The starting design is a 94-residue minibinder aimed at an ankyrin repeat domain-containing protein from Sphingobacterium. All structures and binding effects here, however plausible, are computed rather than measured.

Target: MRIWCILFLFVSIFSCGRHLDDATLSKMLEGEDKQQIIEATRYVVDHKKVELVGALLKNGLDPRITHDLRYKGMTIYQIKMHAVQKLMEVPPPKKIDSEPDSVVFNFYLRLARNKKLI

Starting binder: QSFFDFLFDNGEEIAEKASKALPDNIKVQVHAFEIPEKEEIFLNVIVIIKGKDSDEKLPDALDATGMRGKSIDEIAEEVRKFSEKRLRKKGVLQ

Computed backbone of the complex, before any changes:
């Protein structure tokens, strides 16, 4: 098999992952369903969708505890703020604990506005 | 332009000036934040230690409430001194 054929086939195989468009992801992130927020957050981080930081920040002080085994005991606030930290590559000014902290949230909100992500 | 906005808008220049006065393997990032309830303003000073495989990022808050009226150069020197103290505490500098 020619080297170009192997390279093309290899790229095609790795391109066949799950696919969610930005509009669907935004709706899930900005909605009320905890499980949809979790799944959309994972997708956004995995695919490095920095452009969706604004959608992550929507309702970002959400104190609801998650029941997903991957995040058991974490709040939606924690899940969203950790995702924003990973996407923006900027550490928070305070630790991201379970209790929503407006200092952390407003820090990322201002940073996102400055970078035109909102 | 409020003092908070001044600090935030000039964070990159402050960081660049502070970084130039530190060893080549050290970089600094600076982002202003505030605690409105206490009327306090801080700089999130992120010291980045360049490594072989990855960088180590050390954030800490520098109180900037009393820096009103200082020039960017003066603020950058405060950031440099703050960063140097932390690097000595970590054992990266003598």

The binder's first helix meets a target helix at R110, L111 and N114, while its first strand covers V103, F107 and L111. Its second and third strands lie along the target's proline-rich loop, where N44 and K57 hydrogen-bond to the backbone.

## Round 1

Problem: Binder D9 forms a salt bridge with target R110, and binder P59 rests on target P91. What verdict would you give D9→N/P59→E?

Solution: Unfavourable; predicted binding drops sharply, and no reliable pose emerges. Removing a charge pair and putting a carboxylate against proline could both contribute.

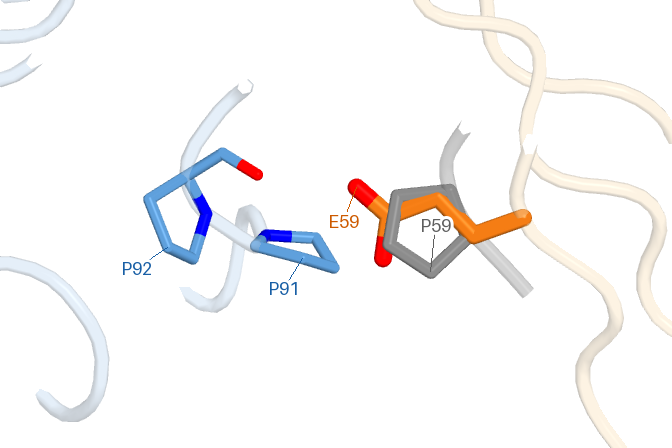
P59→E near target P91 and P92, with the old side chain gray, the new one orange and target residues blue. These views use one predicted model apiece and draw its polar contacts as dashes; the text follows the consensus of the predictions, so the two can differ.

## Round 2

Problem: Binder I35 grazes target V103, and binder I46 presses on P91. Is I35→V/I46→M a gain, a loss or neutral?

Solution: A large predicted loss. V35 has no lasting contact. M46 still meets P91 and H31 picks up target V90, but K57 leaves the loop and N44 loses P93. Perhaps the longer methionine unsettles its neighbours.

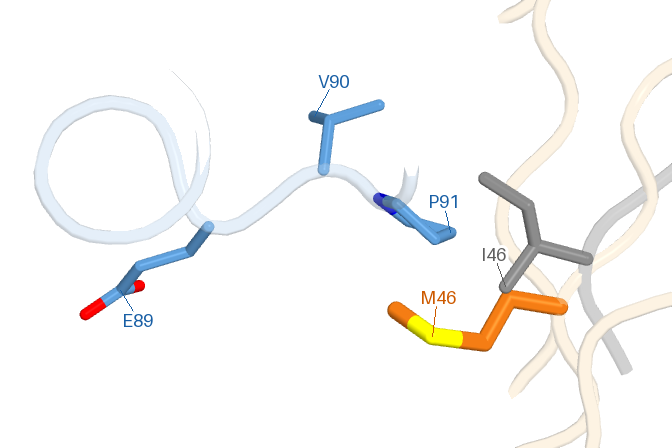
I46→M beside target E89, V90 and P91.

## Round 3

Problem: Binder F4 brushes R110, and binder H31 covers target F107 and L111. Quick check on F4→W/H31→Y: gain, loss or wash?

Solution: A predicted loss. W4 lies against R110, Y31 adds V90 and I35 settles on V103. However, binder F8 loses R110 and L111, and the D9 salt bridge disappears, suggesting that tryptophan crowds the helix contact.

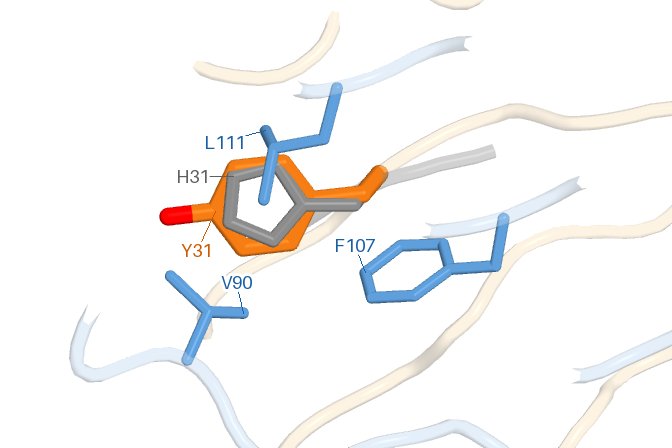
H31→Y among target V90, F107 and L111.

## Round 4

Problem: Binder H31 touches F107 and L111, while N44 bonds to the P91 backbone and leans on target P93. True or false: H31→Y/N44→R binds about as well as the current lead?

Solution: False; it is predicted to bind far worse, with no dependable pose. Arginine may be too long to reproduce asparagine's close backbone bond.

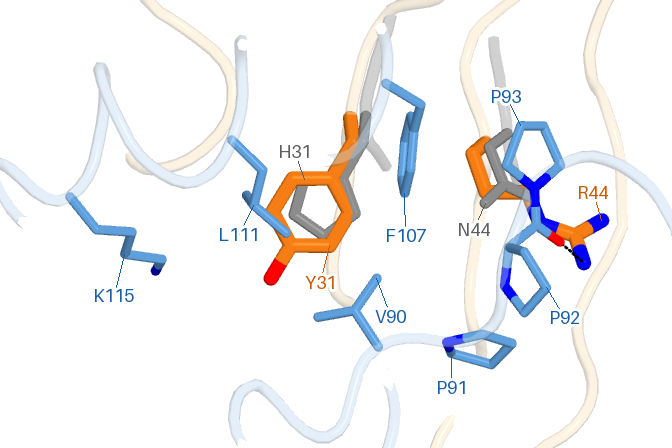
H31→Y/N44→R with target V90, P91 to P93, F107, L111 and K115.

## Round 5

Problem: Binder F8 spans target R110, L111 and N114, and N44 holds the loop. After F8→I/N44→D, how well does this binder bind?

Solution: Much less well, by prediction, and its placement is uncertain. Isoleucine lacks a broad ring, and aspartate cannot donate a hydrogen bond to a backbone carbonyl; either could matter.

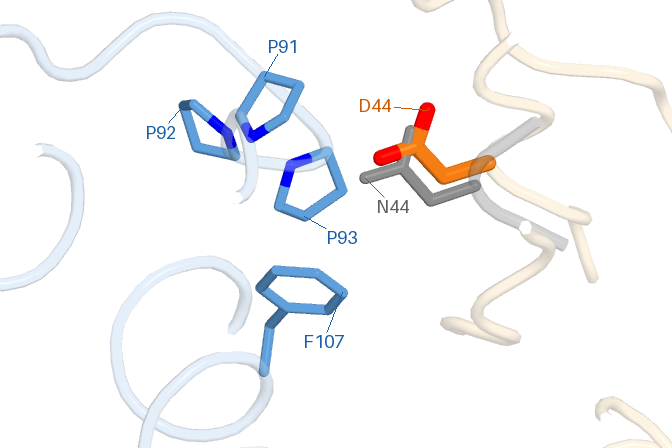
N44→D near target P91, P92, P93 and F107.

## Round 6

Problem: Binder N44 and P59 both engage target P91. What is your verdict on N44→F/P59→A?

Solution: Strongly unfavourable in the model, which finds no convincing pose. Phenylalanine cannot supply the side-chain hydrogen bond and alanine offers less surface, so the grip on the loop probably suffers.

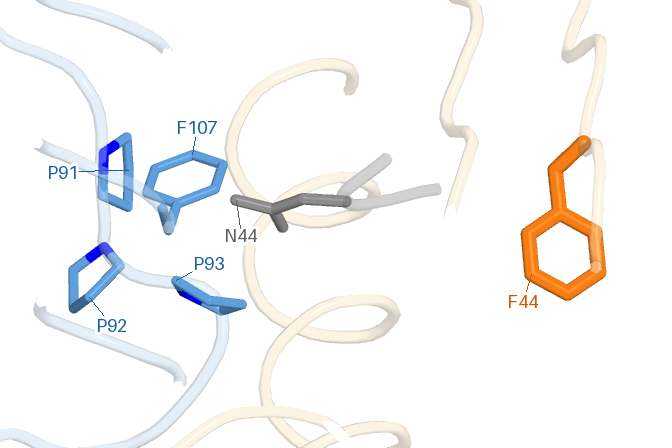
N44→F overlaid on the earlier design's pose, near target P91, P92, P93 and F107.

## Round 7

Problem: Binder H31 sits on F107 and L111, and I35 only skims V103. Would you label H31→Y/I35→E gain, loss or neutral?

Solution: A predicted gain, so this becomes the current lead. Y31 extends the nonpolar contact to V90, and E35 forms a salt bridge with target K94. Both look helpful, though neither swap is tested alone. Tyrosine's presence here suggests that its partner swaps drove the setbacks in rounds 3 and 4.

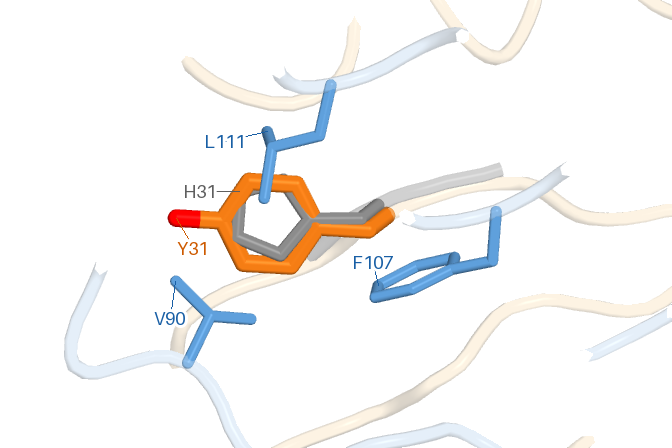
H31→Y against target V90, F107 and L111.

## Round 8

Problem: Binder F8 lies on the target helix, and F33 bridges target P93 and V103. Is F8→I/F33→S a gain, loss or wash?

Solution: A heavy predicted loss, without a trustworthy pose. Two aromatic rings go at once, probably leaving nonpolar target surface poorly covered.

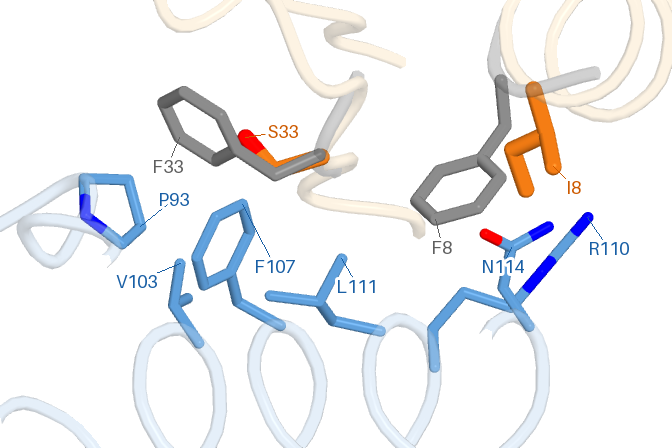
F8→I/F33→S overlaid on the earlier design's pose, with target P93, V103, F107, R110, L111 and N114.

## Round 9

Problem: Binder F8 contacts R110, L111 and N114, whereas I49 has no consistent target contact. True or false: F8→Y/I49→L and the current lead bind about equally?

Solution: False; the variant is predicted to bind better, and both swaps carry forward. Y8 keeps R110 and N114 but drops L111, and L49 stays off the interface. A hydroxyl may suit those polar neighbours, but the contacts do not explain the gain.

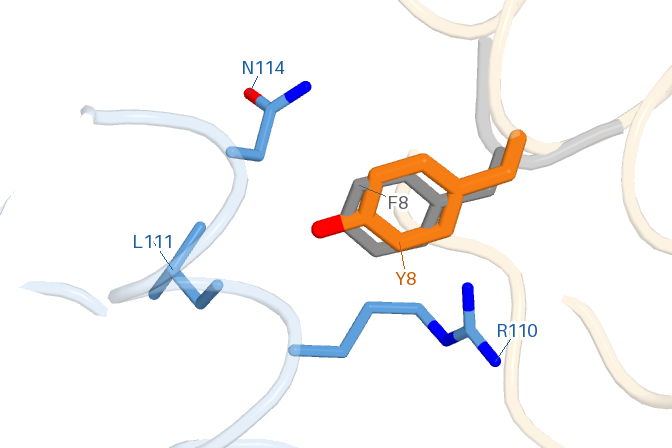
F8→Y beside target R110, L111 and N114.

## Round 10

Problem: Binder Y31 covers V90, F107 and L111, and I46 meets P91. How well does the binder do after Y31→H/I46→M?

Solution: Predicted binding is far weaker, and no pose is secure. Histidine is compatible with the starting pose, while methionine also features in round 2's decline, so suspicion falls more on M46.

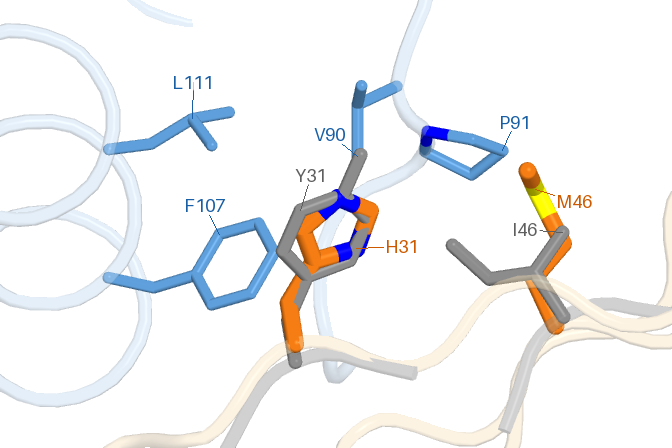
Y31→H/I46→M with target V90, P91, F107 and L111.

## Round 11

Problem: Binder Y31 occupies that same nonpolar patch, and E34 just reaches V103. What verdict does Y31→K/E34→L deserve?

Solution: Unfavourable; computed binding falls steeply, leaving no clear pose. Lysine brings charge to an oily surface, a plausible cause, although L34 may contribute.

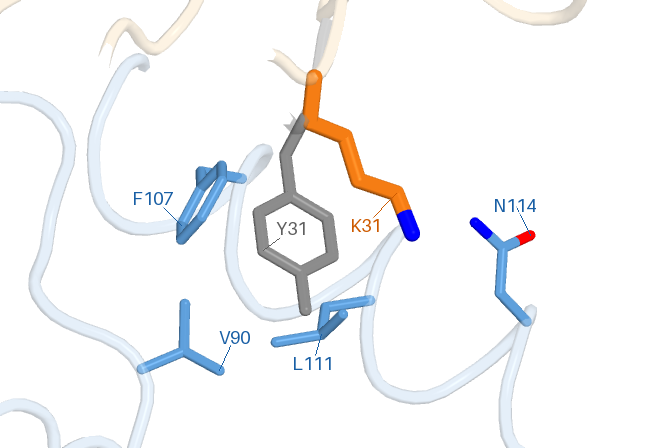
Y31→K near target V90, F107, L111 and N114.

## Round 12

Problem: Binder F33 rests on P93 and V103, while E35 now only brushes K94 and V103. Is F33→I/E35→A a gain, a loss or neutral?

Solution: A large predicted loss, with the pose unresolved. Isoleucine may not span what the flat ring does, and alanine removes the charge near K94.

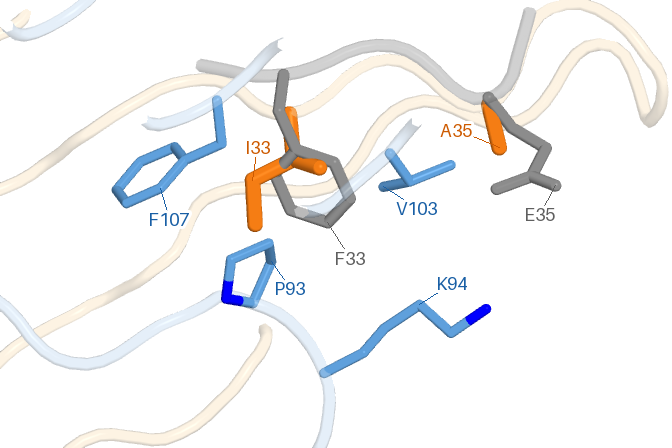
F33→I/E35→A with target P93, K94, V103 and F107.

## Round 13

Problem: Binder Y31 touches V90, F107 and L111, and P59 touches P91. Quick check on Y31→M/P59→W: gain, loss or wash?

Solution: A steep predicted loss, and the model cannot place the binder reliably. Both replacements are hydrophobic, so shape may matter: methionine has no ring, and tryptophan is much bulkier than proline.

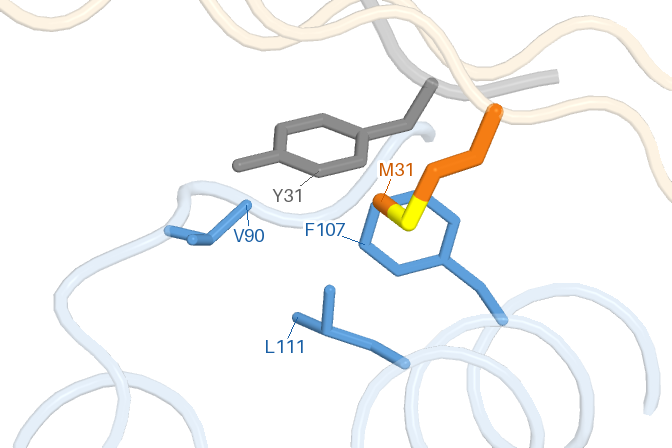
Y31→M overlaid on the earlier design's pose, near target V90, F107 and L111.

## Round 14

Problem: Binder D5 now just grazes R110, and I46 lies against P91. True or false: D5→E/I46→V binds about as well as the current lead?

Solution: False; it is predicted to bind worse. E5 makes no stable contact, and V46 keeps P91. The smaller valine may fit less snugly, though the contacts leave the cause open.

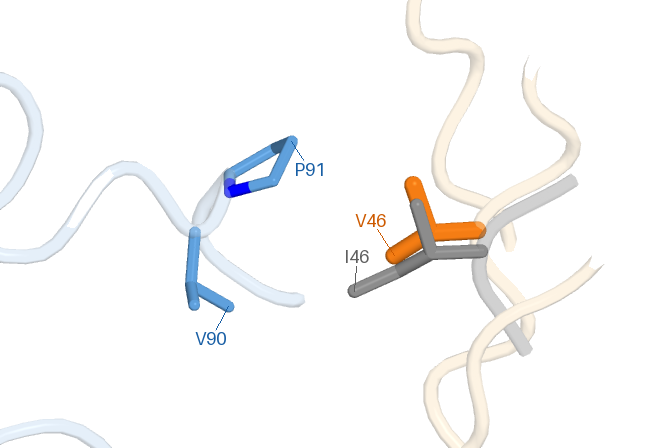
I46→V beside target V90 and P91.

## Round 15

Problem: Binder D5 skims R110, and Y8 leans on R110 and N114. After D5→L/Y8→Q, how well does it bind?

Solution: Less well, the model predicts. L5 finds no regular partner, and Q8 hydrogen-bonds to N114 but leaves R110. Binder F33 picks up F107 and R110, and E34 pairs with R110, while K57 loses its backbone bond to target E89. These additions apparently fail to offset what is lost.

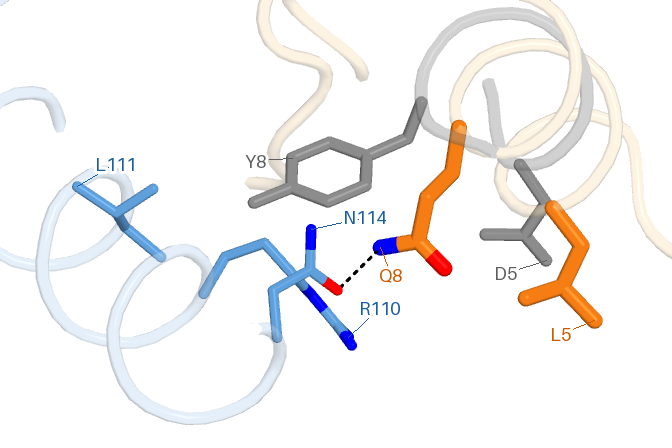
D5→L/Y8→Q near target R110, L111 and N114.

## Round 16

Problem: Binder Y31 and F33 together cover V90, P93, V103, F107 and L111. What is your verdict on Y31→D/F33→L?

Solution: Unfavourable; predicted binding drops a long way, with no credible pose. Burying aspartate is probably costly, and leucine gives up the neighbouring ring.

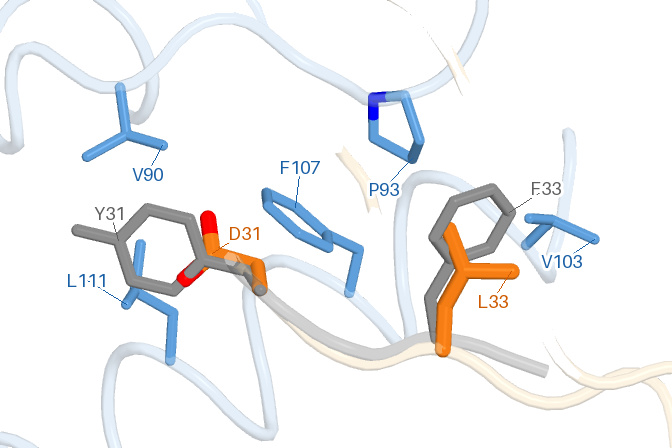
Y31→D/F33→L overlaid on the earlier design's pose, with target V90, P93, V103, F107 and L111.

## What the target wants

The best design comes from round 9 and carries F8→Y/H31→Y/I35→E/I49→L. It is predicted to bind far better than the start, with a confidently modelled interface.

Final binder: QSFFDFLYDNGEEIAEKASKALPDNIKVQVYAFEEPEKEEIFLNVIVILKGKDSDEKLPDALDATGMRGKSIDEIAEEVRKFSEKRLRKKGVLQ

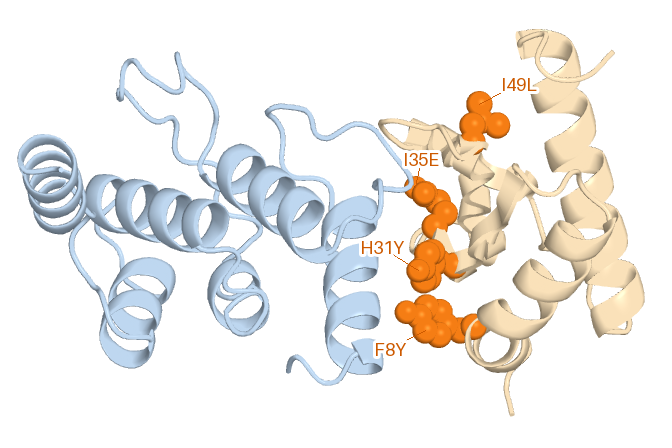
The final complex, with the target pale blue, the binder pale orange and the changed side chains as orange spheres.

The predictions favor aromatic rings on the target's helical face: binder Y31 over V90, F107 and L111, F33 between P93 and V103, and Y8 against R110 and N114, with F4 also on R110. Along the loop, they favor N44 and K57 as backbone hydrogen-bond partners, with I46 and P59 fitted against P91. Glutamate at binder position 35 may help near K94, though its salt bridge does not persist.

Because the swaps come in pairs, these preferences remain inferences. The predictions argue against charge at binder position 31, losing the rings at 8, 31 or 33, tryptophan at 4, and replacing N44, I46 or P59.